Side-chain substitutions in a minibinder against a Lichenihabitans virulence factor

The target is a virulence factor from Lichenihabitans, or possibly one domain of it.

Target sequence: MADLYVLSWRDIPAQVIVRDGLRTITRDLPKRFSDAIGRAASREGPAGIDDDPSQWRESAARRCSDDLEAAARDAIDEIERNYDGKMLAELSAAAGHSRPLTLR

Starting binder: SERLEKLLDFEEKLEEVLKKMKSPYDEKLIIILLIIITQFDVEELKEVIKIIEKMAEFYAKKGDKDKAEALNRVAKFSKKLLEMKKEKQ

Predicted complex (target, then binder):
């Protein structure tokens, strides 16, 4: 059994981590995610991505199979399906926050 | 050991990123470093901070203010992260 979690900046995913106690593997999300993080951080001026480490958030770990490569690949595929270009653009425009708007 | 190899790999990656960096505010390259740094445990992170600070001093003495500034940004983040991780222990 292994544990899988996602590292995000605010609500924008950046990396998948899978660990089984002996091994840890990491897989970066495609470049469009780090690009979105950069755009989101720039909206708040010079404070930048490196100002507050608490903005880097780890998801709760979830159990996955001992096939660490397959688990990471499946997680990335799922994230890519859920975060299309419009979603990432909206997240970037909202400084990385996925909050419902009271007005659109 | 495995821990030492992780630290040497980090130092090599850090040099690779710095070679590509055009500005101390190249956020894409900073993001790459920050992602890597978040994965170190408390003991590893203490050593990582020493590596970053030593390299910042090297570039400062060489007169490369941009690289030194970028490394100081990353060191500052790493120290804040270290304190956060200590609180989780």
């Amino acid at each position: 059994m292994a544990d899988l979690y996602v590292l995000s900046w605010r609500d924008i995913p950046a990396q998948v981590i899978v660990r089984d106690g002996l091994r840890t593997i990491t897989r970066d999300l495609p470049k469009r995610f780090s690009d979105a993080i950069g755009r989101a951080a720039s909206r708040e001026g010079p404070a930048g991505i490196d100002d507050d480490p608490s903005q880097w958030r780890e998801s709760a770990a979830r159990r996955c199979s001992d096939d660490l490569e397959a688990a990471a690949r499946d997680a990335i595929d799922e994230i890519e399906r859920n975060y299309d270009g419009k979603m990432l653009a909206e997240l970037s425009a909202a400084a990385g926050h996925s909050r419902p708007l009271t007005l659109r | 050991s495995e821990r030492l190899e992780k630290l040497l790999d980090f130092e090599e990656k850090l040099e690779e990123v710095l070679k590509k960096m055009k500005s101390p505010y190249d956020e894409k390259l900073i993001i790459i470093l920050l992602i890597i740094i978040t994965q170190f445990d408390v003991e590893e992170l203490k050593e990582v901070i020493k590596i970053i600070e030593k390299m910042a001093e090297f570039y400062a003495k060489k007169g490369d203010k941009d690289k030194a500034e970028a490394l100081n940004r990353v060191a500052k983040f790493s120290k804040k992260l270290l304190e956060m991780k200590k609180e989780k222990q």

Binding outcomes here are judged from predicted structures, so both are computed rather than measured.

The first variant carries I35L in binder helix 2, where isoleucine rests against target A14, Q15 and W56. Predicted affinity is essentially unchanged, and the starting design remains the incumbent, the best design so far. Leucine adds target L7, and binder I30 meets target I49, but these extra contacts bring no clear benefit.

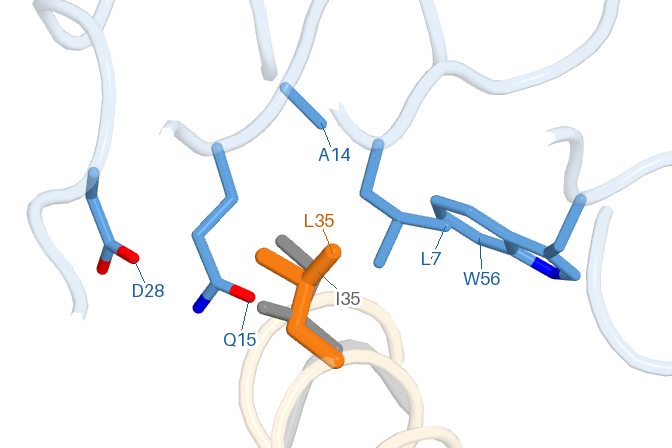
I35L near target L7, A14, Q15 and W56, with the old side chain gray, the new one orange and target residues blue. Dashes in these pictures mark polar contacts in a single prediction; the text goes by what most predictions agree on, which may be fewer bonds.

Next comes E27N/Q39L/M55L. Binder E27 grazes target I49, Q39 lies against target I17, and M55 has no lasting target contact. Predicted affinity is higher, and this variant becomes the incumbent. N27 hydrogen-bonds to target S42, L39 keeps the contact with I17, and L55 stays off the interface. The new bond or a nonpolar partner for I17 may help, but their effects cannot be separated.

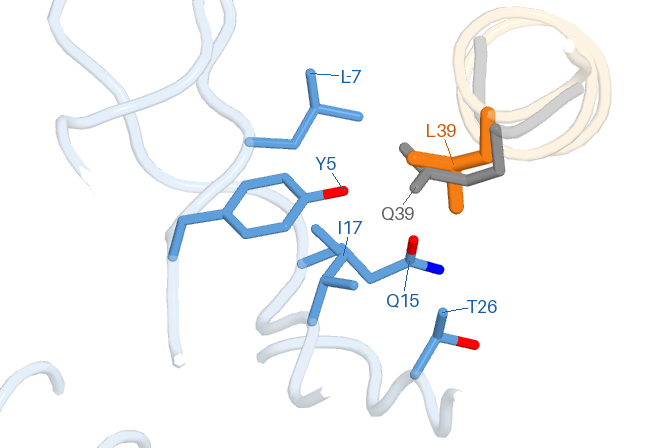
Q39L beside target Y5, I17 and T26.

P24A/I35L/I52L again replaces the isoleucine facing target A14, Q15 and W56, along with a loop proline and a helix 3 isoleucine outside the interface. The variant is predicted to bind more tightly, and all three substitutions are carried forward. L35 contacts target L7, Q15 and W56. Binder N27 gives up its hydrogen bond and joins I30 against target I49, while binder K28 settles against target K31. Helix 2 may sit better overall, though I35L, neutral by itself earlier, cannot be given the credit.

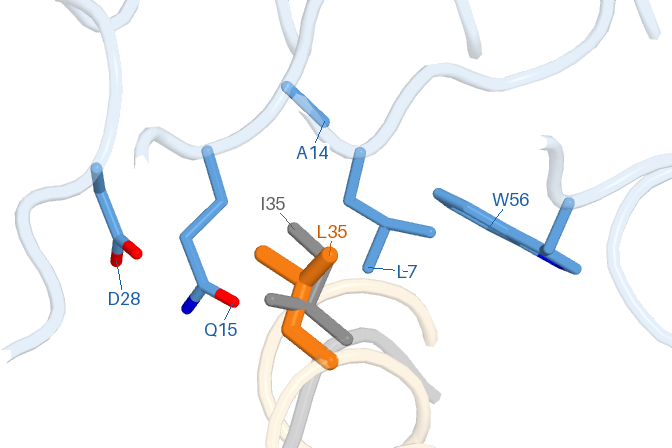
I35L among target L7, A14, Q15 and W56.

In Y25R/N27T/L35F, the outgoing residues touch target P46, I49 and the L7, Q15 and W56 patch, respectively. Predicted affinity is much lower. R25 and T27 make only glancing contacts, and F35 loses W56, although binder K28 gains a salt bridge to target D28. Looser packing probably outweighs that charge pair.

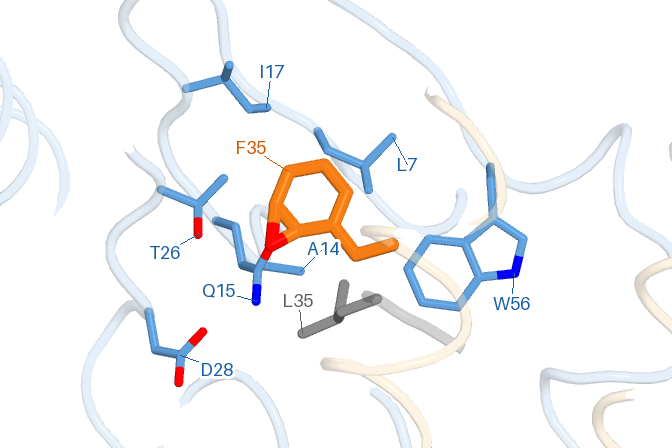
L35F with target L7, Q15, D28 and W56.

L35Y changes only the leucine on target L7, Q15 and W56. The predicted effect is strongly negative. Tyrosine hydrogen-bonds to target D28 but, like phenylalanine, loses W56. An aromatic ring seems to fit this patch poorly, even with a polar partner for its hydroxyl.

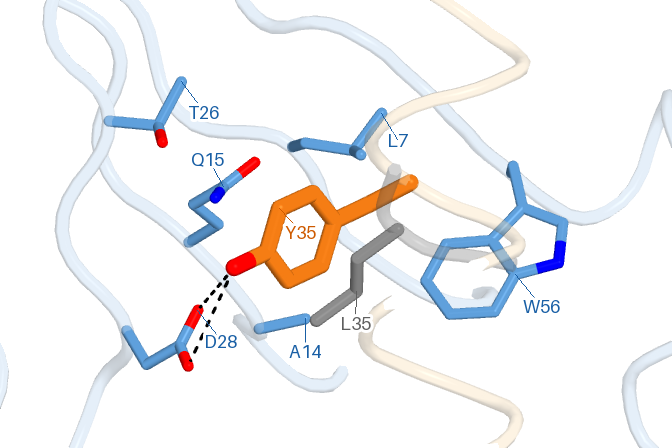
L35Y with target L7, Q15, D28 and W56.

In binder helix 4, F77S removes a ring that lies across target D50, P53 and W56. This variant is predicted to bind far more weakly. No reliable placement on the target emerges, so its contacts cannot be described. The small, polar serine presumably leaves a gap where phenylalanine anchors the helix.

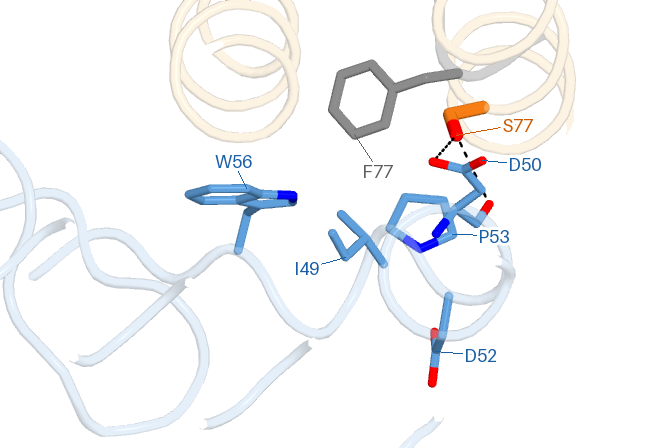
F77S near target D50, P53 and W56.

L34V/L35M/K80Y alters both contact helices. L34 touches target I49, D50 and W56, and L35 occupies the neighboring patch. K80 leans on target P53 and holds target D51 through a salt bridge and a hydrogen bond to its backbone. Predicted affinity is lower. V34 retains only W56, M35 loses target L7, and Y80 retains only P53. Any of these losses could contribute.

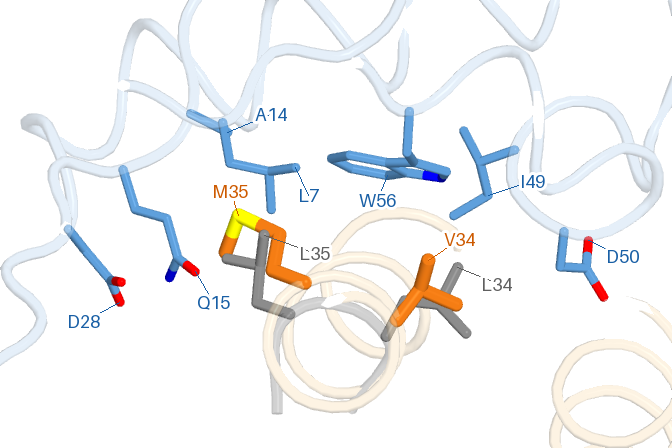
L34V and L35M with target L7, Q15, I49, D50 and W56.

Y25W/N27M/R73K replaces the binder residues on target P46 and I49, plus a helix 4 arginine that touches target A47 and forms a salt bridge with target D50. The result is much lower predicted affinity. W25 and M27 keep their partners, and M27 adds target G38, but binder I30 leaves I49. K73 touches D50 without the salt bridge, suggesting that lysine lacks the reach or geometry of arginine, although that substitution is not tested alone.

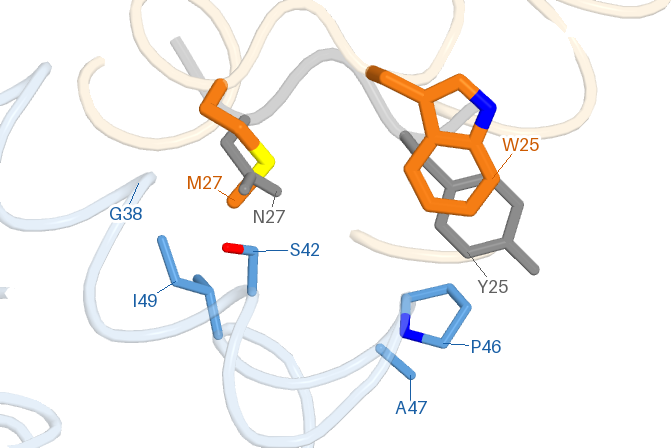
Y25W and N27M near target G38, P46 and I49.

L34I exchanges the leucine on target I49, D50 and W56 for its isomer. The predicted effect is positive, making this variant the incumbent. I34 keeps D50 and W56 and loses I49, so the contacts do not explain the gain. Isoleucine branches closer to the backbone and may simply match the local shape better.

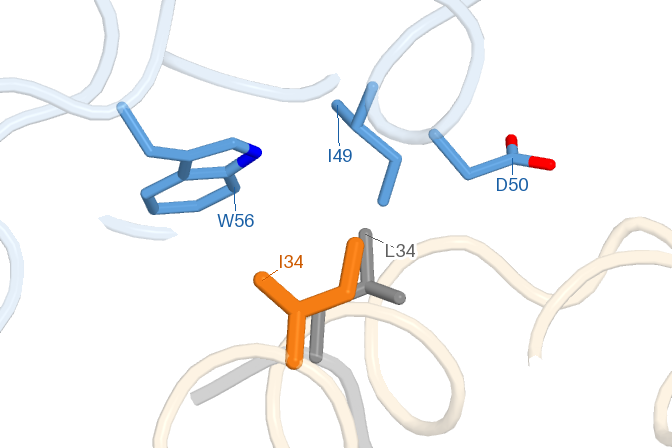
L34I beside target I49, D50 and W56.

L35I makes the same exchange at the binder leucine facing target L7, Q15 and W56. Here the design is predicted to bind much more weakly. I35 keeps those partners and adds target A14, but binder I31 loses target S34 and W56, hinting at disturbed packing one helical turn away. The two isomers are about equivalent in the starting design, so the preference apparently depends on the substitutions made since.

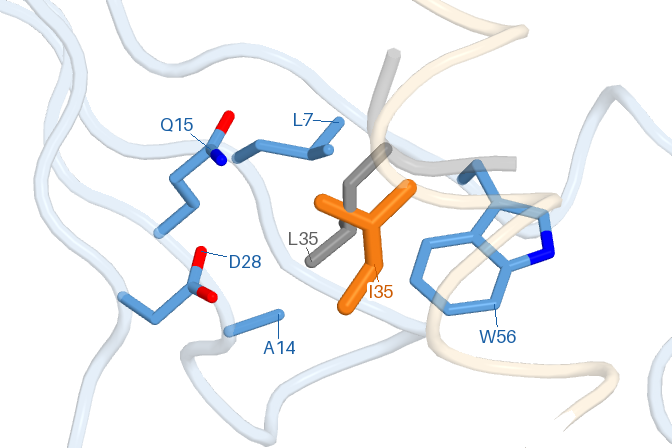
L35I among target L7, A14, Q15 and W56.

Of the binder residues replaced in E47V/M84R/E87A, only M84 in helix 4 consistently meets the target, at P53 and S54. Predicted affinity hardly moves, and the incumbent stays. R84 keeps both contacts, while V47 and A87 remain outside the interface.

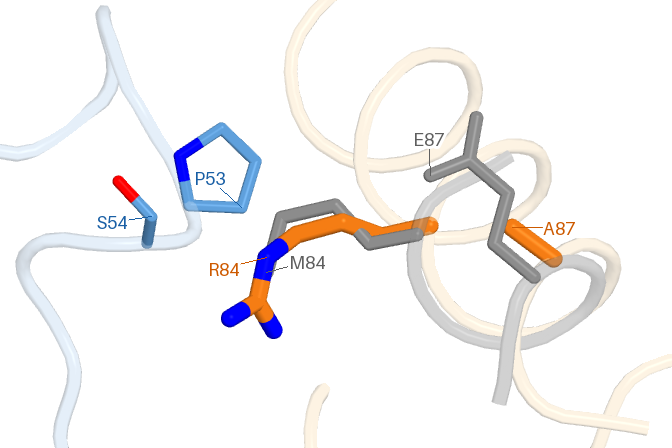
M84R and E87A with target P53 and S54.

M84R alone replaces the same methionine on target P53 and S54. The predicted effect is neutral. Both contacts again survive, probably because the hydrocarbon stem of arginine can stand in for methionine.

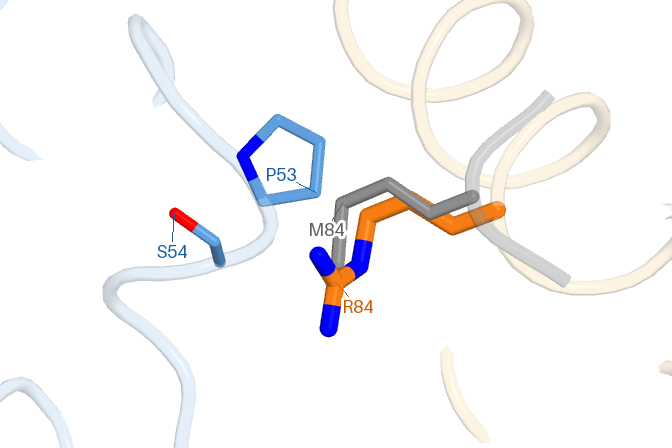
M84R beside target P53 and S54.

N27K/I34L/L39Q changes the asparagine on target I49 and restores two starting residues. The outgoing I34 contacts target D50 and W56, while L39 only brushes target Y5, I17 and T26. The variant is predicted to bind more weakly. Yet K27 adds target G38, A41 and S42 and hydrogen-bonds to the backbone of target P46, L34 regains I49, and Q39 hydrogen-bonds to Y5. Binder I31 loses target S34. Undoing the favorable L34I is a plausible cause, despite all the added contacts.

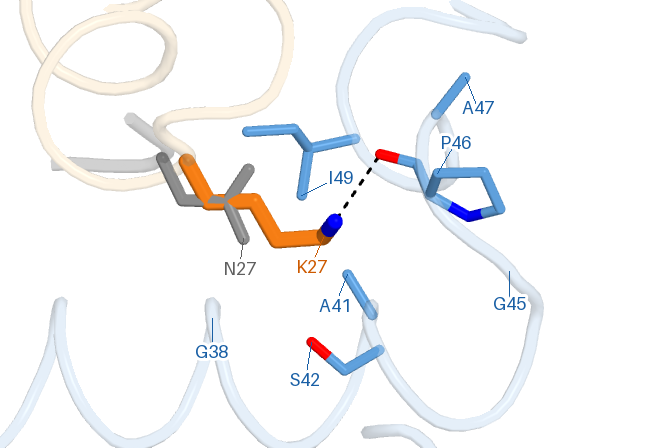
N27K near target G38, A41, S42, P46 and I49.

Y25H/L35Y/R73L replaces a tyrosine skimming target P46, the leucine on target L7, Q15 and W56, and the arginine paired with target D50. Predicted affinity falls sharply. The binder shifts, placing H25 on target P46 and A47, Y35 on target A14 and W56, and L73 on target I49 and D51. Binder K76 gains a salt bridge to D51, but binder I34 and F77 both leave D50. The bulky tyrosine and the missing arginine are both likely contributors.

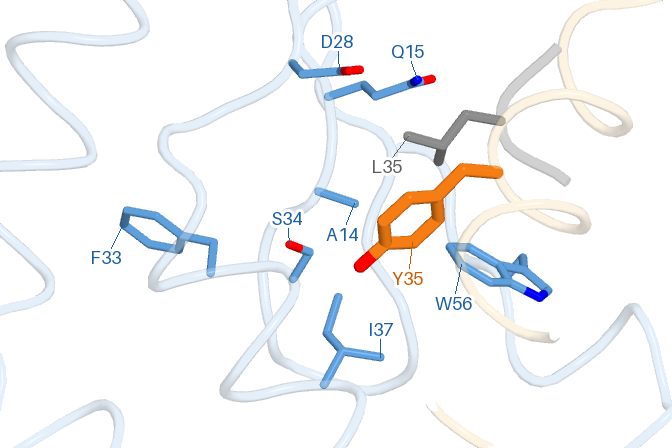
L35Y with target A14, Q15, I37 and W56.

In Y25L/L35R/K80N, the same tyrosine and leucine change together with the lysine on target D51 and P53. The predicted effect is large and negative. L25 has no lasting contact, while N80 preserves the lysine's backbone hydrogen bond and packing. R35 forms a salt bridge with target D28 and hydrogen-bonds to the backbone of target A14, but abandons target L7 and W56. As with L35Y alone, polar bonds seem a poor trade for nonpolar packing here.

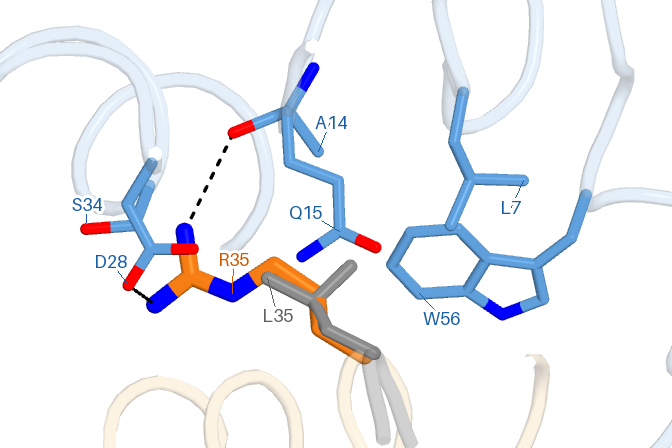
L35R among target L7, A14, Q15, D28 and W56.

E87A removes a binder glutamate that has no regular partner on the target. Predicted affinity stays about level, and the substitution is not kept. Alanine likewise stays off the interface, which probably explains the indifference.

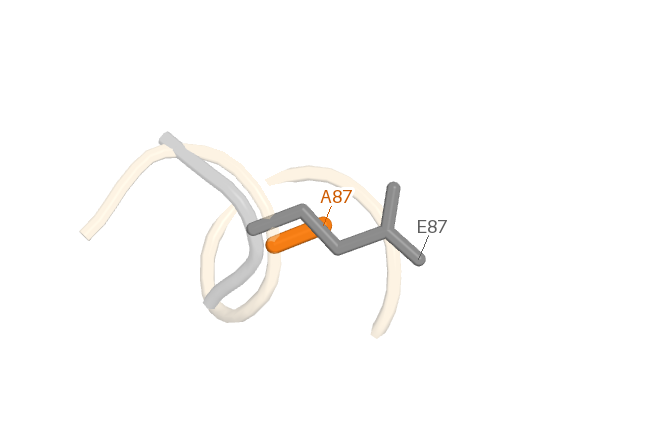
E87A, with no target residue near enough to draw.

I34K puts a charge in place of the isoleucine on target D50 and W56. Binding is predicted to be much weaker. Lysine keeps W56 and engages D50 through a salt bridge and a backbone hydrogen bond. However, binder I31 loses target S34 and I49, and binder F77 loses D50. Disrupted packing and the cost of stripping water from a charge may exceed what the new bonds return.

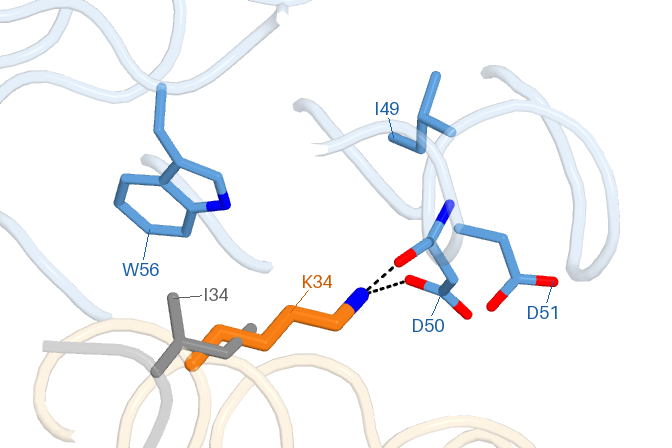
I34K beside target I49, D50, D51 and W56.

The best design overall carries P24A/E27N/L34I/I35L/Q39L/I52L/M55L. It is predicted to bind far more tightly than the starting design, with a confidently modelled interface.

Final binder: SERLEKLLDFEEKLEEVLKKMKSAYDNKLIIILILIITLFDVEELKEVIKILEKLAEFYAKKGDKDKAEALNRVAKFSKKLLEMKKEKQ

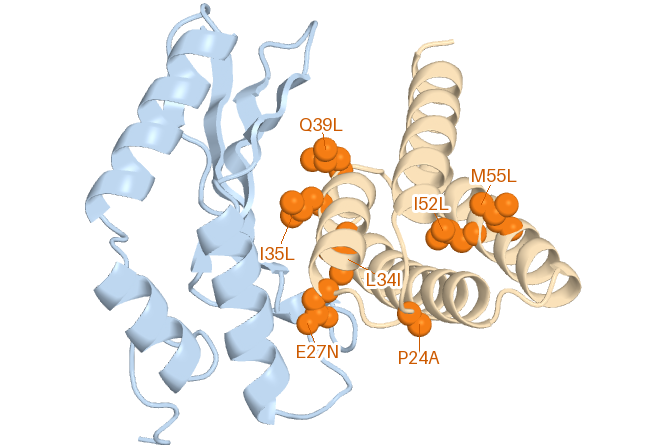
The final complex, with the target pale blue, the binder pale orange and side chains that differ from the start as orange spheres.

The predictions favor a binder that surrounds target W56 with closely fitting nonpolar side chains: I31, I34 and L35 from helix 2, and F77 from helix 4. Shape matters, with isoleucine preferred at binder position 34 and, in this final setting, leucine at 35. Around that center, binder N27 and I30 cover target I49, R73 pairs with target D50, and K80 hydrogen-bonds to the backbone of target D51, though no single substitution tests these roles. Binder L81 and M84 rest on target P53, and position 84 accepts arginine as readily as methionine.

The predictions disfavor a small polar residue at binder position 77, lysine at 34 and tyrosine at 35. Combined variants also argue, less directly, against phenylalanine or arginine at 35 and against replacing R73. Above all, they favor preserving the packing around target W56 over adding hydrogen bonds or salt bridges at its expense.